# Nanobody variants against the sulfur carrier protein ThiS

The target is the sulfur carrier protein ThiS from Pseudomonadota: MGTTITIMLNGEPQQLPAMTLAAFVSLIGEPASLATAVNGEFVARDVRAAYQLKEGDEVMTFQPITGG

The starting nanobody, numbered sequentially along its chain: QVQLQESGGGLVMTGGSLRLSCAVSGRSFKKLTMAWFRQAPGKEREFVSGMRWSKGSTYSADSVKDRFTISRDKTKNTVYLQMNSLKPEDTAVYYCAAIVLRRDGDENPLTPTFYWGQGTQVTVSS

Co-folded model of the target and the binder:
Amino acid sequence: MGTTITIMLNGEPQQLPAMTLAAFVSLIGEPASLATAVNGEFVARDVRAAYQLKEGDEVMTFQPITGG
Amino acid sequence: QVQLQESGGGLVMTGGSLRLSCAVSGRSFKKLTMAWFRQAPGKEREFVSGMRWSKGSTYSADSVKDRFTISRDKTKNTVYLQMNSLKPEDTAVYYCAAIVLRRDGDENPLTPTFYWGQGTQVTVSS
């Protein structure tokens, strides 16, 4: 299987191959408006490709509320 | 539950092209994402390109996005990776992956489950 890392995804452990946050979000297939935070810090869509997920990262995903 | 079989690997010269295929069998494809990963000798497996099966939307790693294209043929239940302008650094075992998203438990967000093919070797000579 190759090398995997374990991250916490929304509070639950998840094993993944090494990948950027952008690749991960693309694989879970969430809407383009999905917001992400890693280790308590917001990571904007346009910088997700620069963030390499690593062992122990705490990833939070959520859909921002838009409009009323 | 999902079975994957890669094919199409081989030896190619720098600048050449190859098309990899991954035949997919299994149950529902509604919440299915297909992806290609690769692992070069001495390196970690890395994401190459992925596609939402039903919608057809794609995402590729920056290192390959101008050279590699993921596509599918729904009638053959097959996903492809077209690799153009190949470089020696593209040499790797290429793995097809199926990512099935499930909602388990009460209010859970989607939980990915990865299924992997056996891999197909691509070797790019200089």

All structures here are computed models of the complex, and all binding outcomes are predicted from them rather than measured.

## 1. Leu101Trp

Under Leu101Trp, the predicted affinity of the binder moves downward. In the starting design, our first baseline, Leu101 of CDR3 rests against target Ile28. Tryptophan is also hydrophobic, but its broad, rigid ring may fit poorly where leucine sits. The variant cannot be placed reliably on the target, so that remains an inference, and leucine stays.

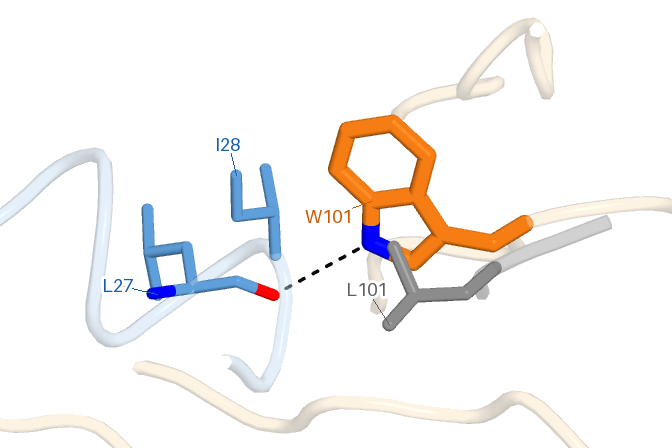
Leu101Trp beside target Leu27 and Ile28, with the old side chain in gray, the new one in orange and target residues in blue. Throughout, dashed lines are the polar contacts of just the one model drawn; the text follows the consensus of the predictions, so the two can differ.

## 2. Arg52Thr + Leu101Glu

For the Arg52Thr + Leu101Glu variant, predicted affinity falls relative to the baseline. Arg52 in CDR2 lies against target Gly29 and hydrogen-bonds to its backbone, which threonine is probably too short to reach. Glutamate at 101 would bring a charge up to the hydrophobic target Ile28. Either change could be costly, and the model yields no dependable arrangement to inspect.

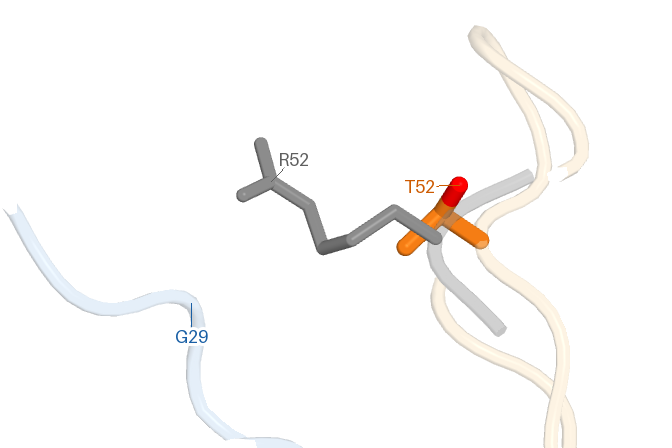
Arg52Thr next to target Gly29.

## 3. Arg52His + Leu101Trp

Arg52His + Leu101Trp in the binder is expected to lower affinity for the target. Again the binding mode is uncertain. Histidine can form hydrogen bonds but lacks arginine's reach toward target Gly29. Because Leu101Trp is already unfavorable alone, this variant tells us little about the histidine.

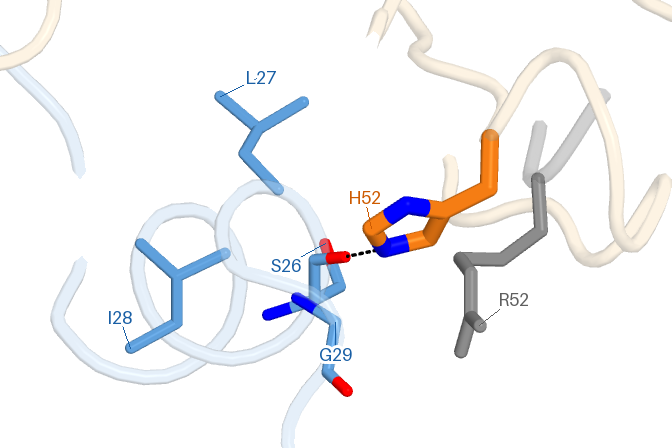
Arg52His alongside target Ser26, Leu27, Ile28 and Gly29.

## 4. Pro109Ala + Pro112Val

With Pro109Ala + Pro112Val, the binder is predicted to perform like the baseline. Both positions are in CDR3. Pro109 touches target Asn10, whereas alanine finds no consistent partner. Val112 keeps the backbone hydrogen bond to target Gln14 but gives up proline's packing against Gln14 and Ile28.

Elsewhere, binder Leu110 picks up target Leu9, and framework Trp116 leaves target Met1. Gains and losses may be cancelling, and the pair is not carried forward.

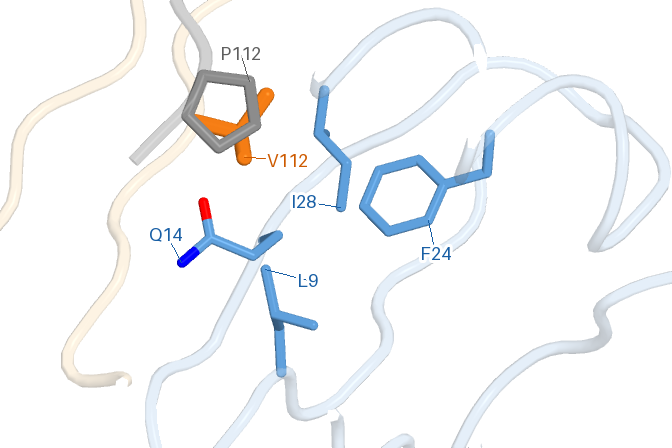
Pro112Val among target Leu9, Gln14, Phe24 and Ile28.

## 5. Tyr59Ser + Phe114Tyr

Against the baseline, Tyr59Ser + Phe114Tyr is predicted to make a poorer binder. Tyr59 in CDR2 covers Ala22, Ala23 and Ser26 on a target helix, while Phe114 in CDR3 contacts target Leu16 and Leu27. Serine removes the ring from the helix, and tyrosine at 114 adds a hydroxyl to a greasy site. Both are plausible penalties, but no trustworthy complex emerges to distinguish them.

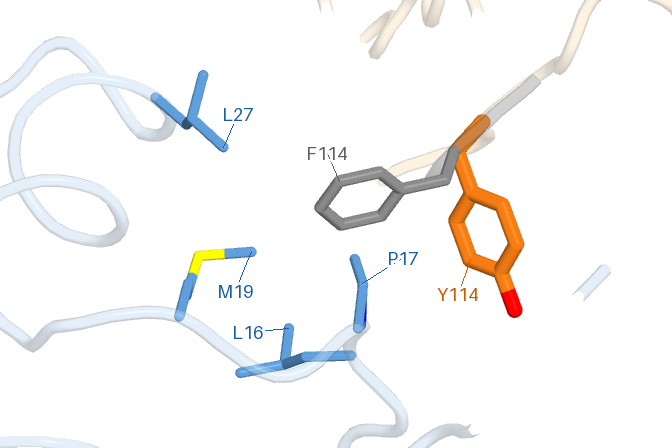
Phe114Tyr, with the variant laid onto the earlier design's pose, near target Leu16, Pro17, Met19 and Leu27.

## 6. Tyr59Met + Phe114Asn

My read of the prediction for Tyr59Met + Phe114Asn is a probable loss in affinity. Methionine offers the target helix a flexible chain in place of a flat ring, and asparagine is a small, polar partner for target Leu16 and Leu27. The new contacts cannot be established, so lost aromatic packing is only a likely explanation.

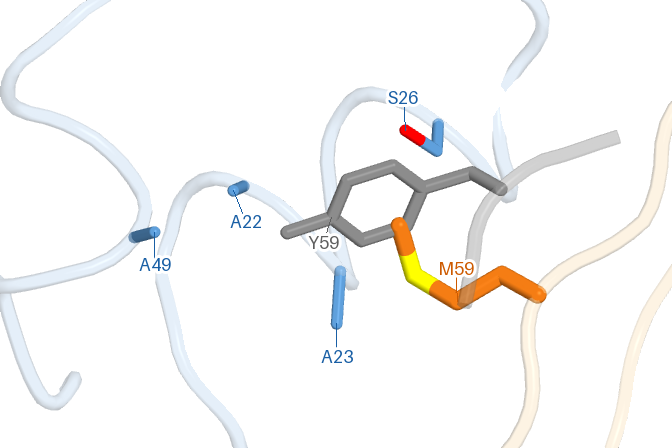
Tyr59Met with target Ala22, Ala23, Ser26 and Ala49.

## 7. Tyr59Ile + Ile99Phe

Under Tyr59Ile + Ile99Phe, computed affinity moves downward. Ile99 in CDR3 only grazes target Leu27, and phenylalanine may need more room than that gap offers. Branched isoleucine at 59 may also cover the helix less well, though the model leaves the placement unresolved. Every replacement of Tyr59 has come with a second substitution, so its own contribution is not isolated.

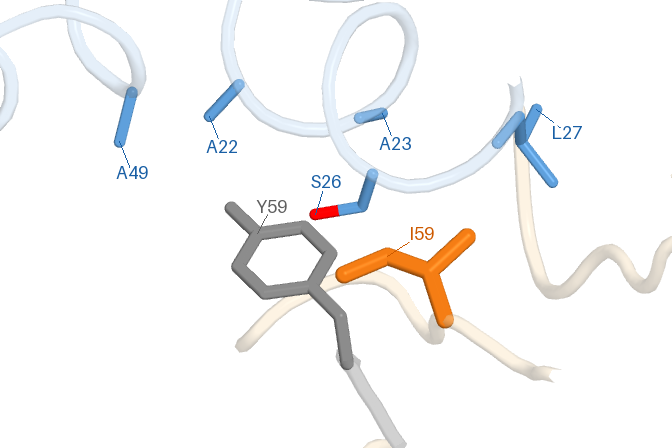
Tyr59Ile near target Ala22, Ala23, Ser26, Leu27 and Ala49.

## 8. Leu101Thr + Pro112Lys

For the Leu101Thr + Pro112Lys variant, predicted affinity falls below the baseline, which is still the starting design. Leu101 and Pro112 both lean on target Ile28. Threonine shortens the first side chain, and lysine puts a charge on the second. The variant has no well-defined binding mode, but I suspect this patch prefers nonpolar partners.

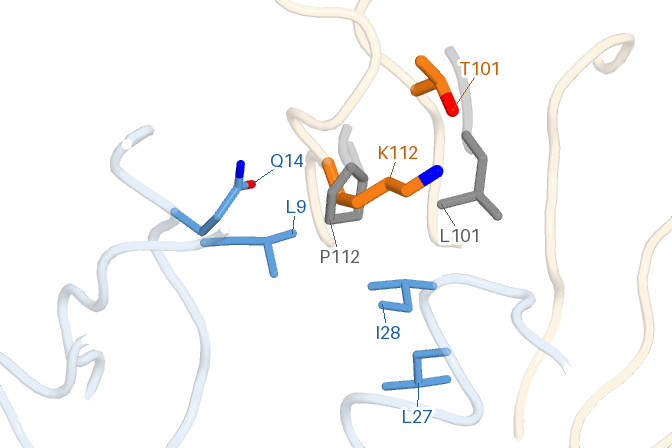
Pro112Lys and Leu101Thr with target Leu9, Gln14, Leu27 and Ile28.

## 9. Thr111Arg + Pro112Ile

Thr111Arg + Pro112Ile is expected to raise affinity for the target. In CDR3, Arg111 only brushes target Gln14, as threonine does. Ile112 retains the backbone hydrogen bond and packing with Gln14, and meets target Phe24 in place of Ile28, a good pairing of an aliphatic side chain with an aromatic ring.

Nearby, binder Leu110 gains a backbone hydrogen bond to Gln14, and Pro109 contacts target Glu12. Framework Gln39 bonds to the backbone of target Gly2, while binder Phe114 and Trp116 lose target Leu27 and Met1, respectively. The contacts point toward position 112, but the substitutions are not tested separately. Both enter the new baseline.

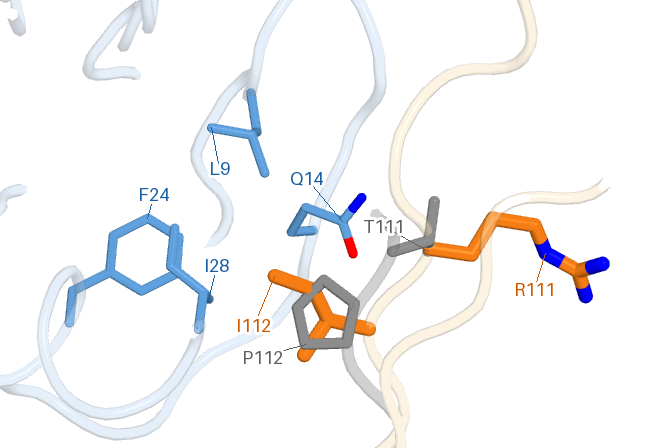
Pro112Ile and Thr111Arg with target Leu9, Gln14, Phe24 and Ile28.

## 10. Pro109Ile

With Pro109Ile, the modelled binder performs about like the baseline. Isoleucine lies against target Glu12 just as proline does, and the bond from binder Gln39 to target Gly2 disappears. A larger hydrophobic side chain seems to gain little beside a glutamate, and Pro109 is retained.

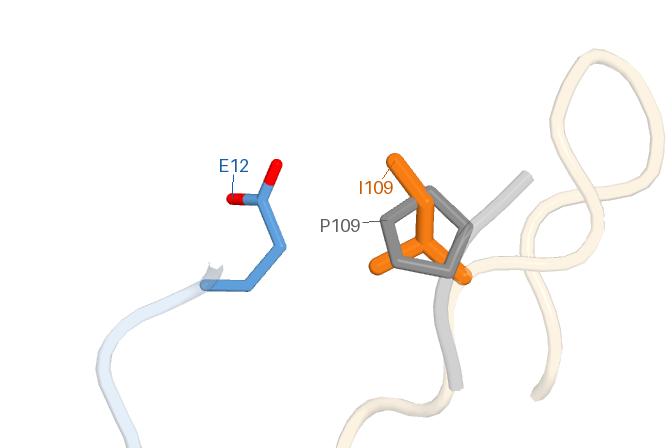
Pro109Ile beside target Glu12.

## 11. Trp53Leu + Gly105Arg

Against the baseline, Trp53Leu + Gly105Arg is predicted to make a better binder. Neither position 53 in CDR2 nor 105 in CDR3 holds a persistent target contact, before or after. Binder Phe114 regains target Leu27, and Gln39 loses its bond to target Gly2. An indirect effect on loop shape is possible, but the contacts do not really explain the gain. Both substitutions are carried forward.

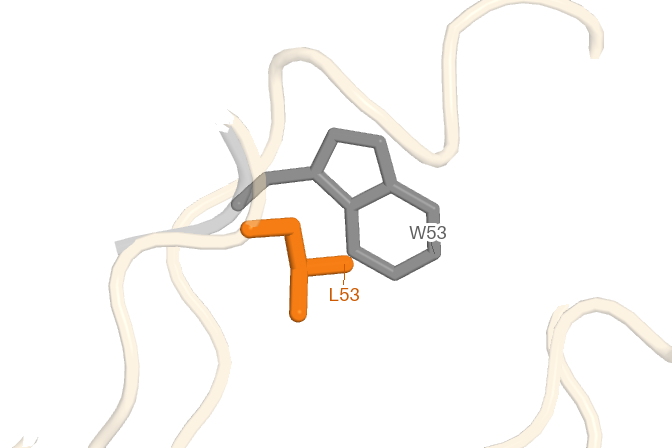
Trp53Leu, with no target residue close enough to be drawn.

## 12. Pro109Leu + Phe114Ile

I read the prediction for Pro109Leu + Phe114Ile as a large loss in affinity. In this baseline, binder Phe114 spreads across target Leu16, Pro17, Met19 and Leu27, whereas isoleucine reaches only Pro17. At 109, leucine keeps proline's current contact with target Leu9 and adds Ile28.

The visible damage is therefore at 114, where a broad ring appears to suit the hydrophobic patch. Removing a proline could also unsettle the loop, so I cannot assign the whole loss to one change.

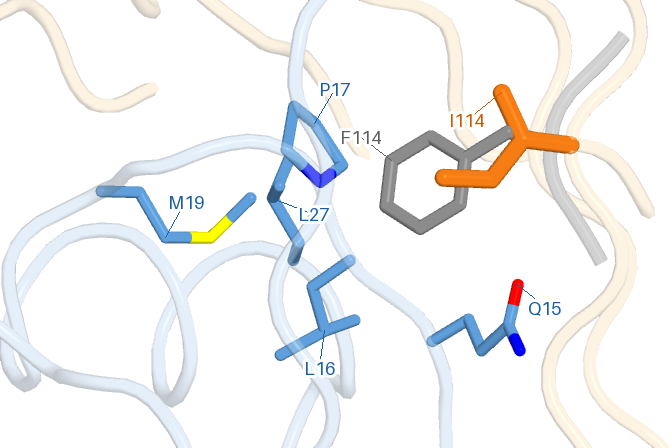
Phe114Ile with target Gln15, Leu16, Pro17, Met19 and Leu27.

## 13. Ile112Val

Ile112Val in the binder is expected to raise affinity. Valine is one carbon smaller, yet it preserves the backbone hydrogen bond to target Gln14 and the packing against Phe24. Across the interface, binder Arg52 gains a salt bridge with target Glu30, while framework Phe47 loses target Leu27.

The smaller side chain may let the nanobody seat itself a little differently. Whatever the mechanism, the improvement belongs to this single substitution, and Val112 joins the baseline.

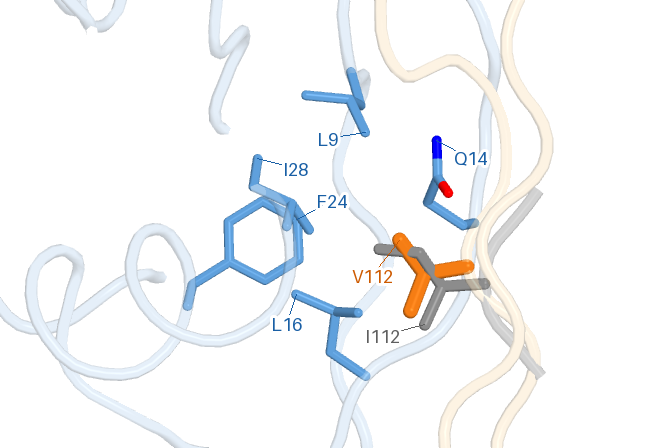
Ile112Val among target Leu9, Gln14, Leu16, Phe24 and Ile28.

## 14. Ile99Val + Glu107Thr

Under Ile99Val + Glu107Thr, modelled affinity moves downward. Binder Ile99 now sits against target Leu27, which valine scarcely reaches. Position 107 in CDR3 has no lasting target contact with either side chain.

Binder Phe47 recovers Leu27, but the salt bridge from Arg52 to target Glu30 is lost. So are the baseline's hydrogen bonds from binder Arg103 to the backbone of target Ile28, and from the Pro109 backbone to target Asn10. These polar losses may matter as much as the shorter side chain.

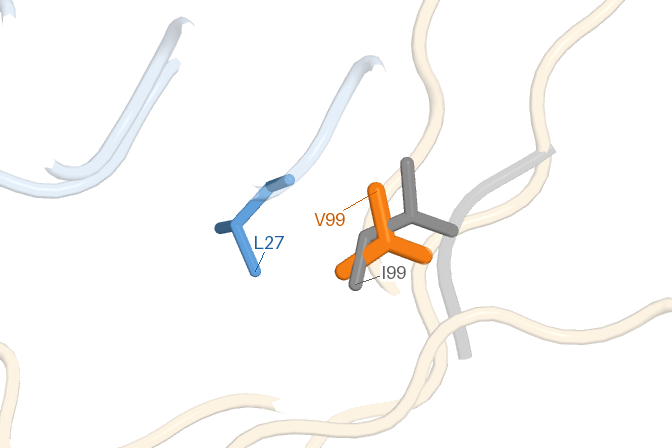
Ile99Val beside target Leu27.

## 15. Phe29Ser + Glu107Thr

For the Phe29Ser + Glu107Thr variant, expected affinity falls relative to the baseline. Neither binder position 29, in CDR1, nor 107 engages the target steadily, yet the same polar links from Arg52, Arg103 and Pro109 disappear. In exchange, binder Thr33 bonds to the backbone of target Leu27, Phe47 contacts that leucine, and Arg103 pairs with target Glu30, apparently without making up the difference.

Glu107Thr is shared with the previous variant, which suggests that Glu107 helps organize CDR3, although it is not changed alone.

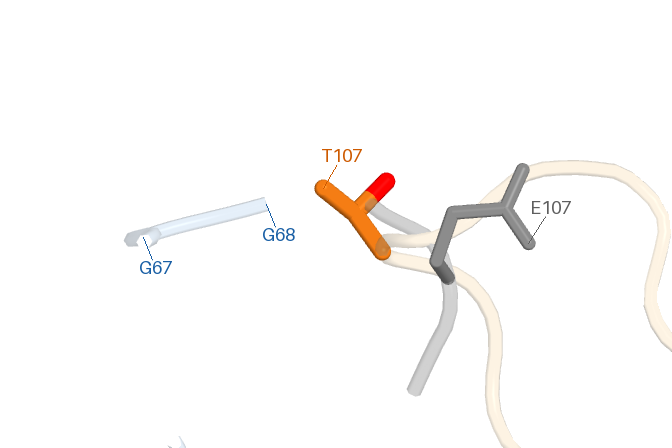
Glu107Thr with target Gly67 and Gly68.

## 16. Ser57Met + Val112Lys

With Ser57Met + Val112Lys, the binder is predicted to underperform the baseline by a wide margin. Ser57 in CDR2 only skims target Glu30, whereas Val112 nestles against Phe24. No convincing complex is obtained. As in variant 8, a long, charged lysine looks ill suited to this hydrophobic site, though the accompanying substitution may contribute in each case.

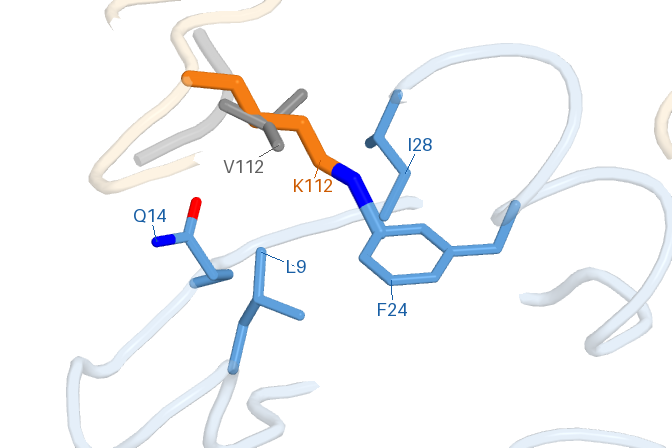
Val112Lys with target Leu9, Gln14, Phe24 and Ile28.

## 17. Pro109Ala

Against the baseline, Pro109Ala is predicted to make a much poorer binder. Pro109 now rests on target Ile28 and makes a backbone hydrogen bond to Asn10, while alanine manages only a glancing contact with Glu12. Binder Arg52 loses its salt bridge, Arg103 its bond to Ile28, and Phe114 its contact with target Met19. New contacts from binder Thr33 to target Leu27, and from Phe47 to Met19 and Leu27, do not appear to compensate.

Proline's ring probably holds CDR3 in a shape that supports this network. The same substitution is part of the neutral variant 4, so either its cost depends on the surrounding sequence or Pro112Val offsets it there.

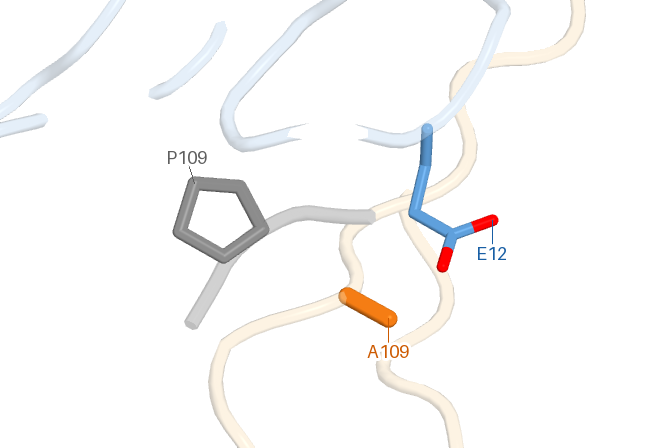
Pro109Ala near target Glu12, with the old binder laid onto the new pose.

## 18. Ala35Val + Pro109Tyr

My read on Ala35Val + Pro109Tyr is a large predicted loss in affinity. Ala35 in CDR1 lies just within reach of target Leu27, and valine could crowd that spot. Tyrosine at 109 removes proline's backbone constraint and adds bulk near target Asn10 and Ile28. With no reliable placement of the variant, both explanations are tentative, and the baseline stands.

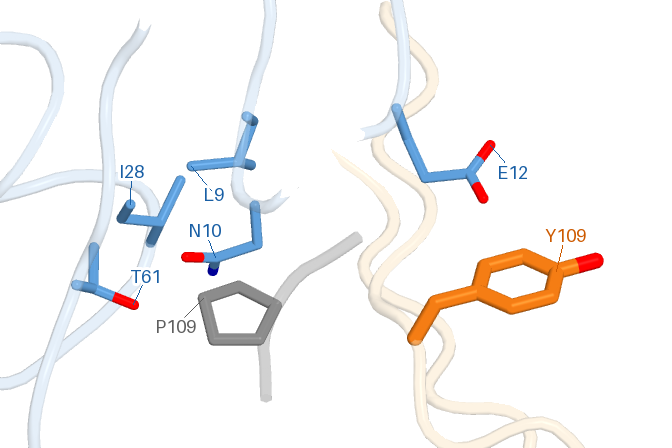
Pro109Tyr, with the variant laid onto the earlier design's pose, near target Leu9, Asn10, Glu12, Ile28 and Thr61.

## What the predictions favor against ThiS

The best design is variant 13, which carries Trp53Leu + Gly105Arg + Thr111Arg + Pro112Val relative to the start. It is predicted to bind far better than the starting nanobody, with moderate confidence in the modelled interface.

Its sequence is: QVQLQESGGGLVMTGGSLRLSCAVSGRSFKKLTMAWFRQAPGKEREFVSGMRLSKGSTYSADSVKDRFTISRDKTKNTVYLQMNSLKPEDTAVYYCAAIVLRRDRDENPLRVTFYWGQGTQVTVSS

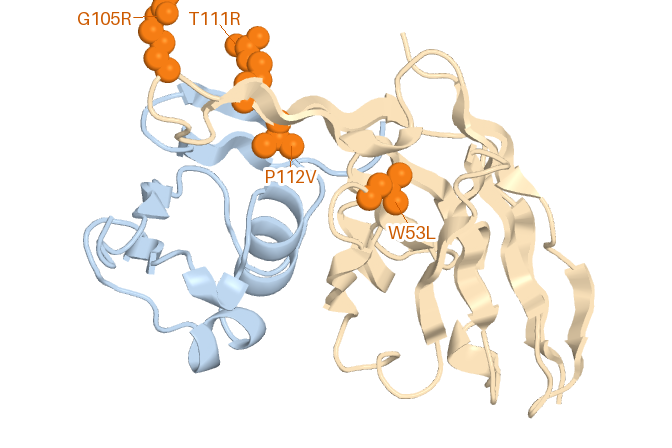
The whole final complex, with the target in pale blue, the binder in pale orange and the side chains that differ from the start as orange spheres.

The predictions favor a closely fitted hydrophobic surface over the target's helix and neighboring strands. Binder Phe114 spans target Leu16, Pro17, Met19 and Leu27, supported by framework Phe37 and Trp116, and Tyr59 covers target Ala22, Ala23 and Ser26. Medium-sized aliphatic residues, Ile99 and Leu101, meet target Leu27 and Ile28. Position 112 does best with a small, branched hydrophobic side chain against target Phe24, with valine ahead of isoleucine.

Polar contacts frame this surface. The CDR3 backbone at 109, 110 and 112 hydrogen-bonds to target Asn10 and Gln14, and Arg103 reaches the backbone of Ile28. Long, positively charged side chains in CDR2, Arg52 and Lys55, pair with target Glu30. In this arrangement proline is favored at 109, although isoleucine is tolerated in an earlier baseline.

The clearest things to avoid are tryptophan at 101 and, in the final design, alanine at 109, since each lowers predicted affinity alone. Paired substitutions also argue, less directly, against lysine at 112, polar residues at 101, and replacing Arg52, Tyr59, Ile99 or Phe114. Positions without steady target contacts deserve care too, as the predictions favor keeping Glu107 and carrying Leu53 together with Arg105.